# Stepwise edits to a minibinder against a BrnT family toxin

The target is a BrnT family toxin from unclassified Spirochaetota.

Target sequence: MEERIISRESIVAILNKETDVIVYPSTRDEDLDLYFGKDGVKYLLVVYNRETCTIVTARNMRKNEKEIYNEVIHHEKEKAN

Starting binder sequence: SMAEVAEIDSKIQDNFDRIARIAKRQGGSVPFFENGEEITGSPEAIREVDEADTEIFSLIRQLVRALS

Here is the predicted structure of the unmutated complex.
Amino acid sequence: MEERIISRESIVAILNKETDVIVYPSTRDEDLDLYFGKDGVKYLLVVYNRETCTIVTARNMRKNEKEIYNEVIHHEKEKAN
Amino acid sequence: SMAEVAEIDSKIQDNFDRIARIAKRQGGSVPFFENGEEITGSPEAIREVDEADTEIFSLIRQLVRALS
């Protein structure tokens, strides 16, 4: 399926928070951020190194991970209201 | 509770440390990029990073529920 192909444009959109994204930072000795984001029908997980400005890994979310993402995003939107 | 939140965060940070160590070993200091182009890394390294990512995802759900 074509949905497994990850474009750099989708990753950039997530890193720029152009979509609904969840960001969780590494706070010890490493400079990593974990982004969960949706770009259209593509659900992506991106690990980004903010020190070197590089992508460590990027992959599609699995079905159960999409469910977790939707649950967390829903909670975040409830808090904002 | 704050103790529960701190414990969950500590587990998340342990998994970030795993990812960083694996990334540094694969191709030296060059990170790998999967599910598209430019993927670098052994199947085992990719699997281990995938396990760490999955664990962080699950822990974030636990954290959100603990804060709710």
């Amino acid at each position: 399926m074509e949905e497994r192909i990850i474009s750099r444009e989708s990753i950039v959109a997530i890193l720029n928070k152009e979509t609904d994204v969840i960001v969780y930072p590494s706070t010890r000795d490493e400079d990593l951020d974990l982004y969960f984001g949706k770009d259209g029908v593509k659900y992506l997980l991106v690990v980004y190194n903010r020190e070197t400005c590089t992508i460590v890994t990027a992959r599609n979310m699995r079905k159960n991970e999409k469910e977790i993402y939707n649950e967390v995003i829903h909670h975040e939107k409830e808090k904002a209201n | 509770s704050m103790a529960e939140v701190a414990e969950i965060d500590s587990k998340i940070q342990d998994n970030f440390d795993r990812i960083a160590r694996i990334a540094k070993r694969q191709g030296g200091s060059v990170p790998f990029f999967e599910n598209g182009e430019e993927i670098t890394g052994s199947p085992e390294a990719i699997r281990e990073v995938d396990e760490a990512d999955t664990e962080i995802f699950s822990l974030i759900r636990q954290l959100v529920r603990a804060l709710s």

All structures and outcomes described here come from prediction, and none has been measured.

Step 1. The edit S58D replaces a serine in binder helix 2 that has no stable partner on the target. The ranking is essentially unchanged, and the starting design remains the running best. Asp58 only grazes target Ile68, probably too lightly to matter.

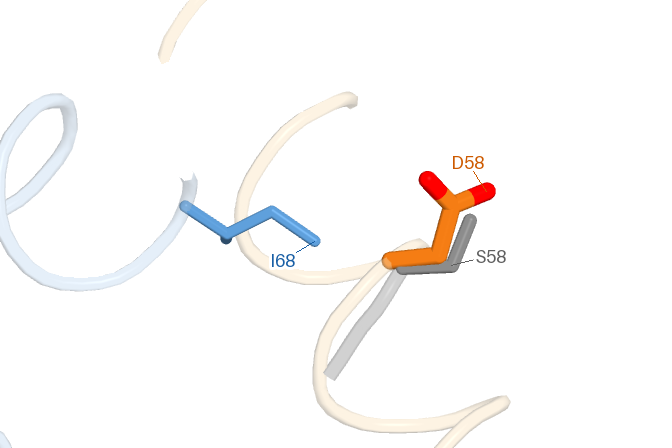
S58D near target Ile68, with the old side chain gray, the new one orange and the target blue. Only one of the repeated predictions is pictured each time, with dashes for its possible hydrogen bonds; only those that persist from model to model count as bonds in the text.

Step 2. P31I replaces a binder loop proline that brushes target Val56. The variant ranks better and becomes the running best. Ile31 rests against target Ile55. It adds nonpolar contact and a backbone NH that proline lacks, either of which may help the loop settle along this target strand.

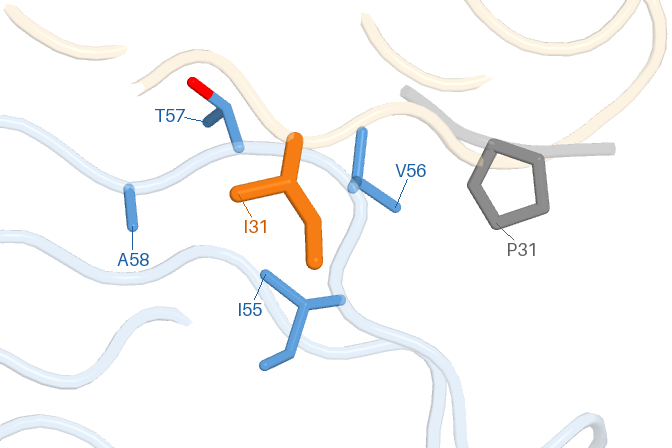
P31I beside target Ile55 to Ala58, with the old binder overlaid on the new pose.

Step 3. D14H/F33W/N35M/D50E alters binder Asp14, salt-bridged to target Arg28; Phe33, against target Ile6, Ile11 and Ala58; Asn35, against target Ile5; and Asp50, paired with target Arg59 and Arg62. Predicted binding is weaker, and the edits are dropped. His14 leaves Arg28, Glu50 bridges only to Arg62, and both loop contacts loosen. Lost charge pairing may contribute, although no edit is isolated.

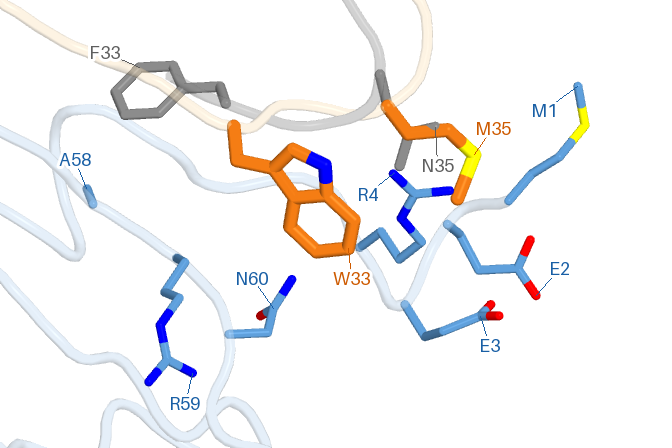
F33W/N35M with target Met1 to Arg4 and Ala58 to Asn60.

Step 4. S29V/F33N/D50E/D53L revisits binder Phe33 and Asp50, and changes Ser29, against target Val56, and Asp53, which contacts target Leu45 and pairs with Arg59. The variant ranks about level and is set aside. Glu50 keeps both salt bridges, while Val29, Asn33 and Leu53 make only glancing contacts. New bridges from binder Arg61 to target Glu67 and Glu71 may offset the losses.

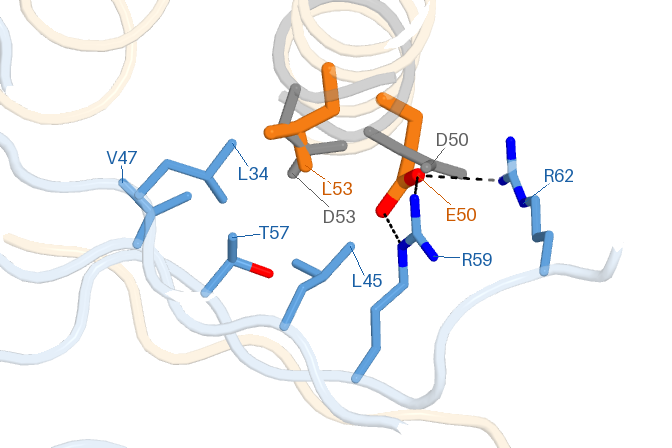
D53L/D50E with target Leu34, Leu45, Val47, Thr57, Arg59 and Arg62.

Step 5. K24R/I31L/E34K/T54N changes binder Lys24, paired with target Glu30; Ile31, against target Ile55; Glu34, near target Arg4 and Asn60; and Thr54, hydrogen-bonded to target Arg59, Arg62 and Glu65. Predicted binding is similar, so the running best stands. Arg24 keeps the salt bridge, Lys34 disengages, and Asn54 hydrogen-bonds only to Glu65. A backbone bond between Leu31 and target Val56 may compensate.

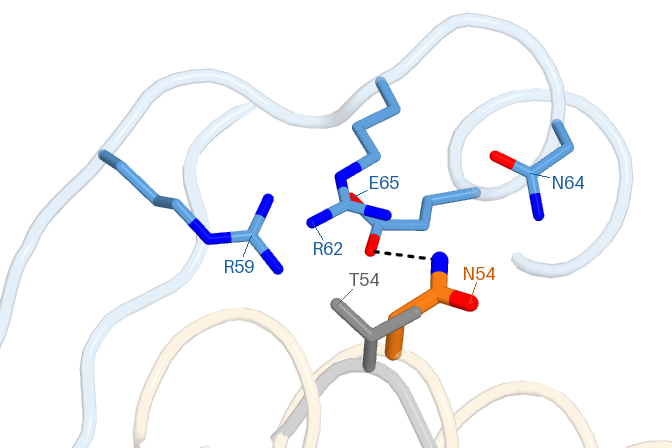
T54N with target Arg59, Arg62, Asn64 and Glu65.

Step 6. F57Y adds a hydroxyl to binder Phe57, a helix 2 residue lodged among target Phe36, Leu45, Met61, Glu65, Ile68 and Tyr69. The design ranks lower and is discarded. Tyr57 loses Leu45, Met61 and Tyr69, suggesting that a longer, rigid side chain with a polar tip fits this largely nonpolar pocket poorly.

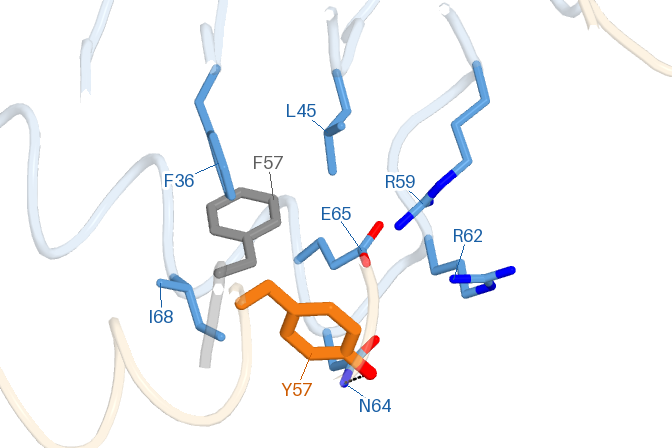
F57Y among target residues including Phe36, Leu45, Glu65 and Ile68.

Step 7. A23R/E34D/F57Y/R61K combines that tyrosine with edits at binder Ala23, which skims target Val56; the lightly engaged Glu34; and Arg61, against target Ile68 and Glu71. The variant ranks far worse and is dropped. It cannot be placed reliably on the target, so its contacts are unknown. Tyr57 probably contributes, but the larger fall suggests that the other edits also matter.

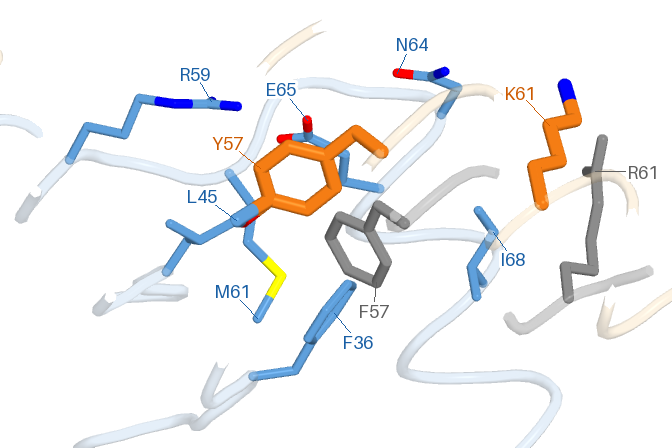
F57Y/R61K with target residues including Phe36, Leu45, Met61 and Ile68.

Step 8. K24R/V49A/D50I/F57N alters the binder's salt-bridging Lys24 and Asp50, its pocket residue Phe57, and Val49, which meets target Thr57. Predicted binding is much weaker, and nothing is kept. No dependable bound arrangement emerges. Removing an acid beside two target arginines and putting a small polar residue in the pocket are both plausible causes.

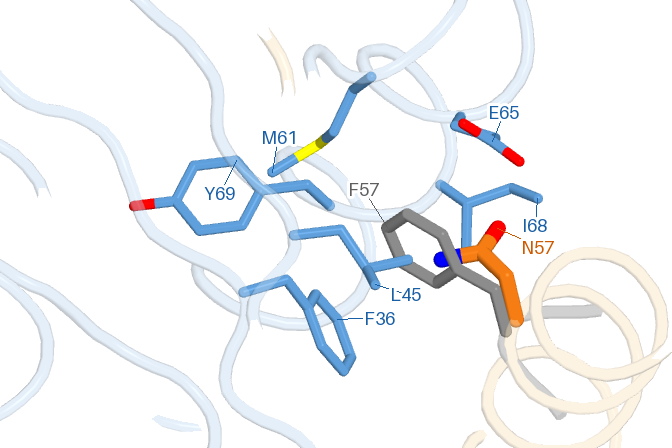
F57N overlaid on the earlier pose, with target Phe36, Leu45, Met61, Glu65, Ile68 and Tyr69.

Step 9. E34Q neutralizes binder loop residue Glu34, in faint contact with target Arg4 and Asn60. The ranking hardly moves, and Glu34 stays. Gln34 brushes target Arg4 and Ile6, so the charge here seems dispensable.

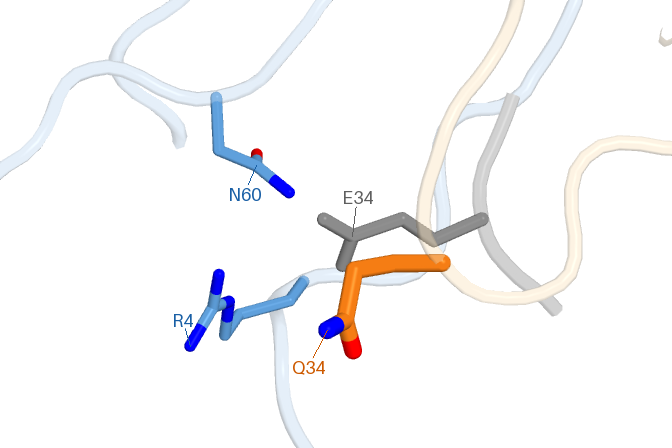
E34Q with target Arg4 and Asn60.

Step 10. F57M exchanges the binder's ring in the pocket around target Phe36 and Leu45 for a flexible thioether chain. The variant ranks higher and becomes the running best. Met57 retains target Phe36, Leu45, Glu65 and Ile68 but gives up Met61 and Tyr69. Unlike tyrosine, it still reaches Leu45, and an adaptable nonpolar fit may matter more than breadth of contact.

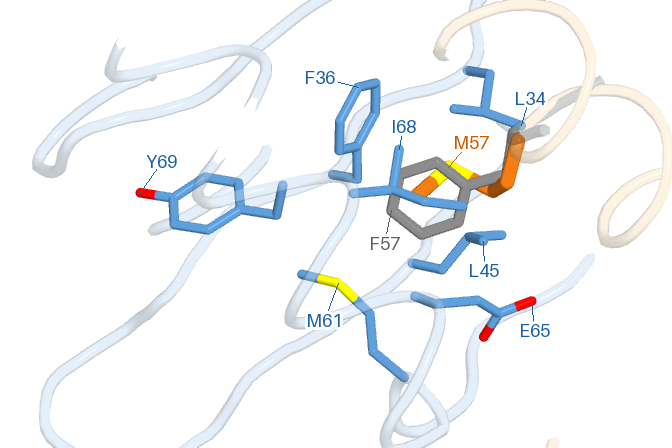
F57M among target residues including Phe36, Leu45, Glu65 and Ile68.

Step 11. F16I/I60V/R61H/V64W changes binder Phe16, spread across target Tyr24, Pro25, Ser26, Leu32 and Leu34; Ile60, against target Tyr24 and Phe36; Arg61, now salt-bridged to target Glu71; and Val64, against target Val72 and His75. This set ranks worse and is rejected. Ile16 loses Tyr24 and Pro25, His61 offers Glu71 a hydrogen bond instead, Val60 keeps its partners, and Trp64 adds Glu71. Reduced coverage of the target strand is one possible cause.

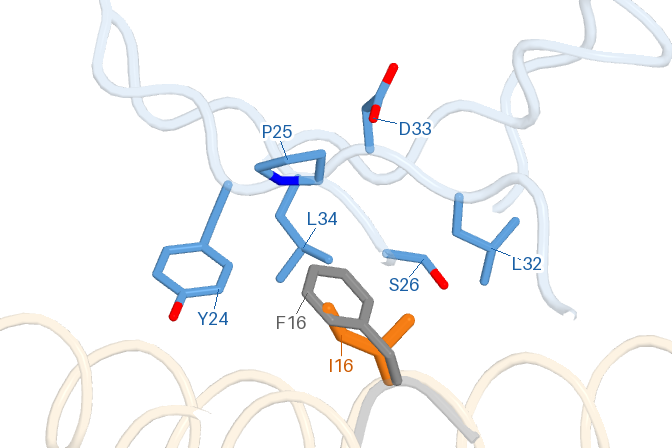
F16I with target Tyr24 to Ser26 and Leu32 to Leu34.

Step 12. F33I replaces binder Phe33, which now lies against target Arg59 and shares a backbone hydrogen bond with Ala58. Predicted binding is about equal, and the edit is not kept. Ile33 only skims target Ile6 and Ala58, suggesting that the earlier contacts contribute little.

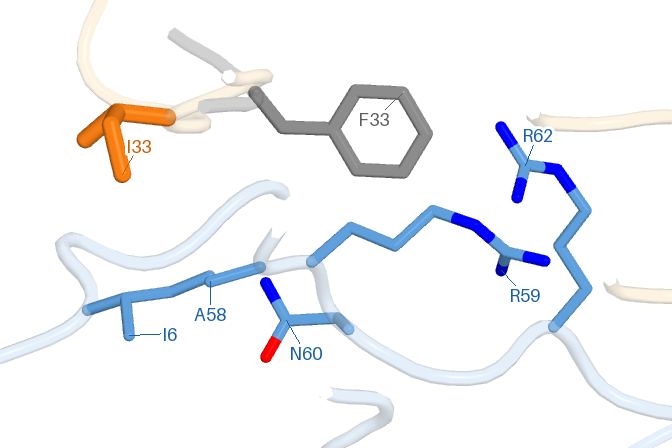
F33I with target Ile6, Ala58, Arg59, Asn60 and Arg62.

Step 13. F32W enlarges binder loop residue Phe32, which contacts target Ile11 and Ala58. With the ranking steady, the running best stands. Trp32 leans on target Thr57 and bonds to Ala58 backbone to backbone, apparently an even trade.

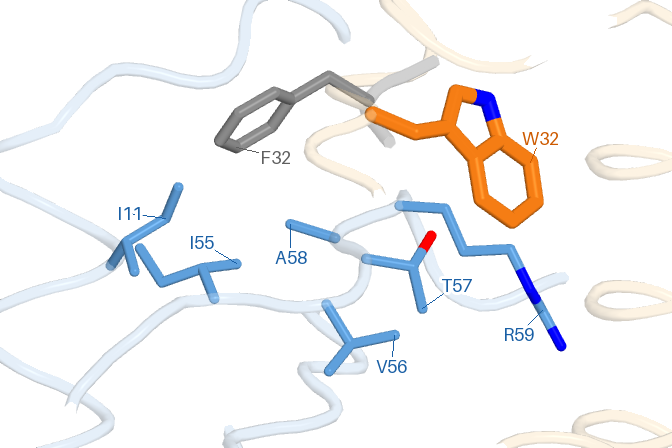
F32W with target Ile11 and Ile55 to Arg59.

Step 14. S10E/I31T/F32L/I60L revisits binder Phe32 and Ile60, along with Ser10, hydrogen-bonded to target Arg28, and Ile31, whose backbone now bonds to target Val56 and Thr57. The variant ranks similarly and is not adopted. Glu10 forms a salt bridge with Arg28, Thr31 keeps the Val56 bond, Leu32 grazes target Ala58, and Leu60 retains target Tyr24 and Phe36. Preserving the main contacts may explain the tolerance.

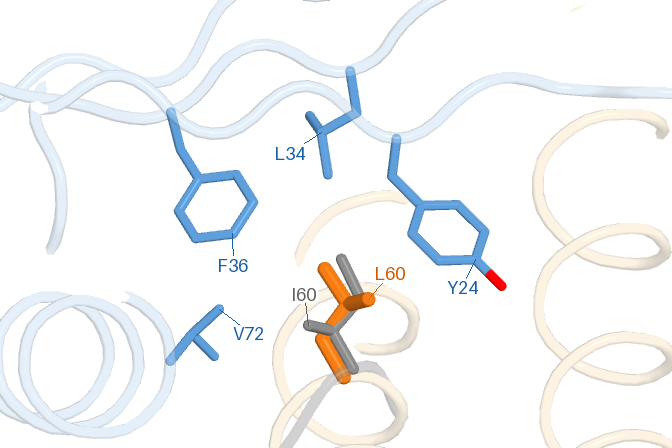
I60L with target Tyr24, Leu34, Phe36 and Val72.

Step 15. A20I/S29Q/I60V/R61M changes binder Ala20, against target Glu30; Ser29, near target Ile55 and Val56; and again Ile60 and Arg61. Predicted binding weakens, and the set is dropped. Ile20 adds target Leu32 and Gln29 stays peripheral, while Val60 loses target Phe36 and Met61 cannot form a salt bridge with target Glu71. Either loss could matter, and both positions also change in step 11.

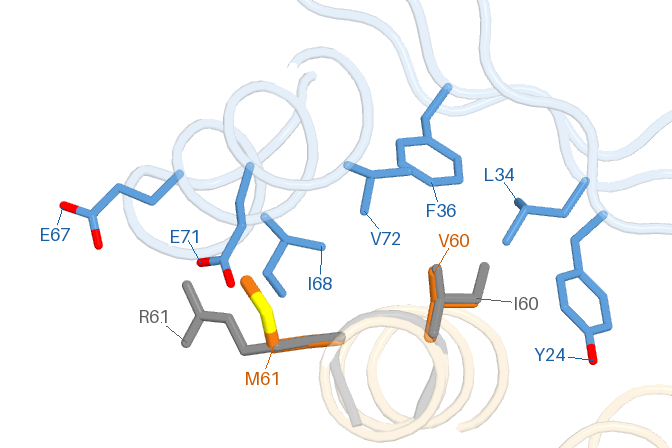
I60V/R61M with target residues including Tyr24, Phe36, Ile68 and Glu71.

Step 16. I31V shortens binder Ile31, whose backbone bonds to target Val56 and Thr57. The result is a near tie, and Ile31 remains. Val31 makes backbone bonds to target Val56 and Ala58 and touches Thr57, suggesting that main-chain pairing matters more here than side-chain size.

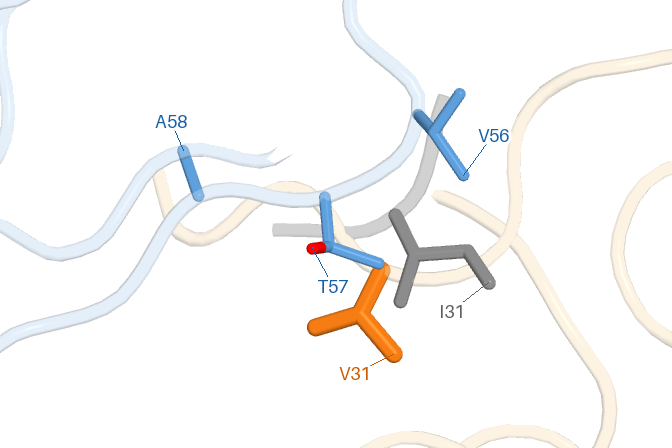
I31V with target Val56, Thr57 and Ala58.

Step 17. F33Y adds a hydroxyl to binder Phe33, beside target Ala58 and Arg59. Predicted binding shows little change, so Phe33 is retained. Tyr33 contacts target Ile6 instead, and binder Thr54 loses its bonds to target Arg59 and Arg62, which thus appear nonessential.

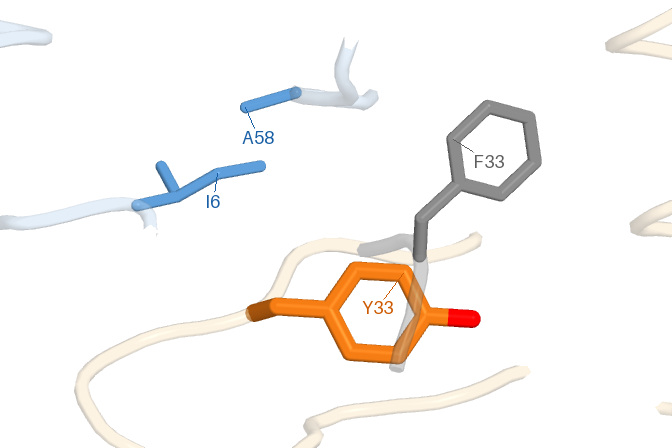
F33Y with target Ile6 and Ala58, with the old binder overlaid on the new pose.

Step 18. I31P/E37K/P43A/M57F reverts the binder's strand-pairing Ile31 and pocket residue Met57, and changes Glu37, near target Ile6, and Pro43, which has no stable partner. The design ranks lower and is discarded. Pro31 loses the backbone bonds, Phe57 regains target Met61 and Tyr69, and Lys37 and Ala43 make no lasting contact. Given steps 2 and 10, the reversions are the likely cause.

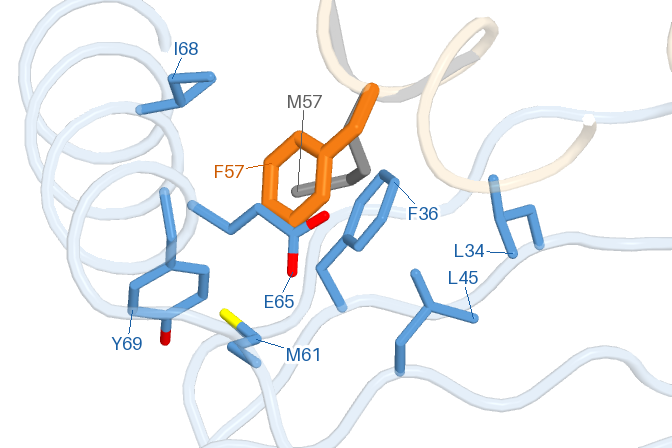
M57F among target residues including Phe36, Leu45, Met61 and Tyr69.

Step 19. E7R/F32H/D53L/S58D changes binder Glu7, without a target partner; Phe32, against target Ile11 and Ala58; Asp53, touching target Leu45 and paired with Arg59; and Ser58, near target Ile68. The variant ranks better, and all four edits are kept. Leu53 nestles among target Leu34, Leu45, Val47 and Arg59, while Arg7 stays free and His32 and Asp58 make only light contact. Nonpolar burial may outweigh the lost salt bridge, but D53L is never tested alone, and its combination in step 4 brings no gain.

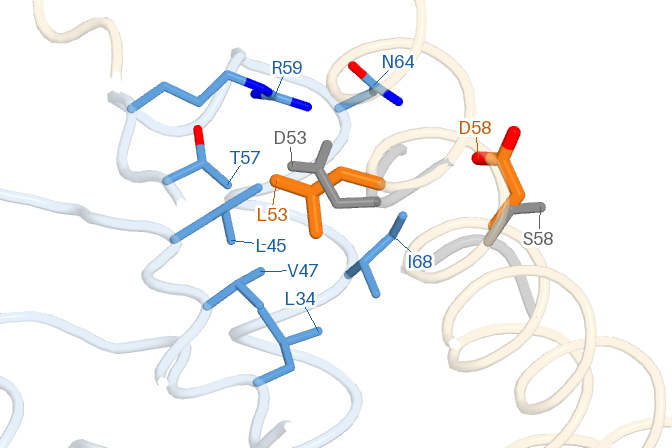
D53L/S58D with target residues including Leu34, Leu45, Val47, Arg59 and Ile68.

The step 19 design is the best overall. It carries E7R/P31I/F32H/D53L/F57M/S58D and ranks far better than the start.

Final binder sequence: SMAEVARIDSKIQDNFDRIARIAKRQGGSVIHFENGEEITGSPEAIREVDEALTEIMDLIRQLVRALS

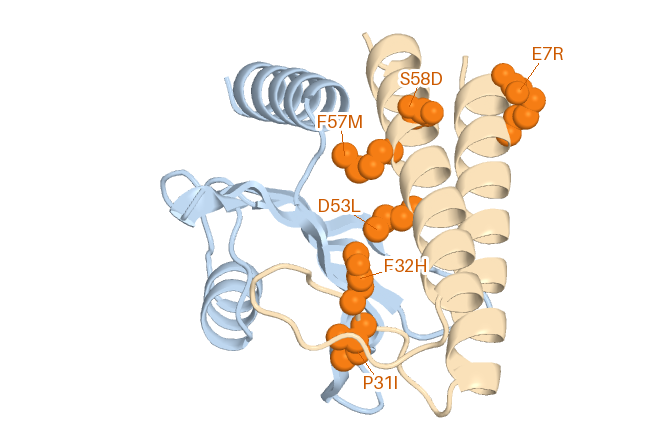
The final complex, with the target pale blue, the binder pale orange and side chains that differ from the start as orange spheres.

The predictions favor a nonpolar face on binder helix 2, with flexible Met57 against target Phe36, Leu45 and Ile68, isoleucine or leucine at position 60 and, less certainly, Leu53. In the binder loop, they favor a residue at position 31 that can pair its backbone with target Val56, such as isoleucine or valine. Positions 32 to 34 tolerate several side chains.

On evidence from combined edits only, the predictions also favor keeping the aromatic binder Phe16 across target Tyr24 and Leu34, together with the surrounding charge pairs: binder Asp14 with target Arg28, Asp50 with target Arg59 and Arg62, and Arg61 with target Glu71. They disfavor proline at binder position 31, tyrosine and possibly other polar residues at 57, and combinations that both thin the nonpolar contacts and remove these salt bridges.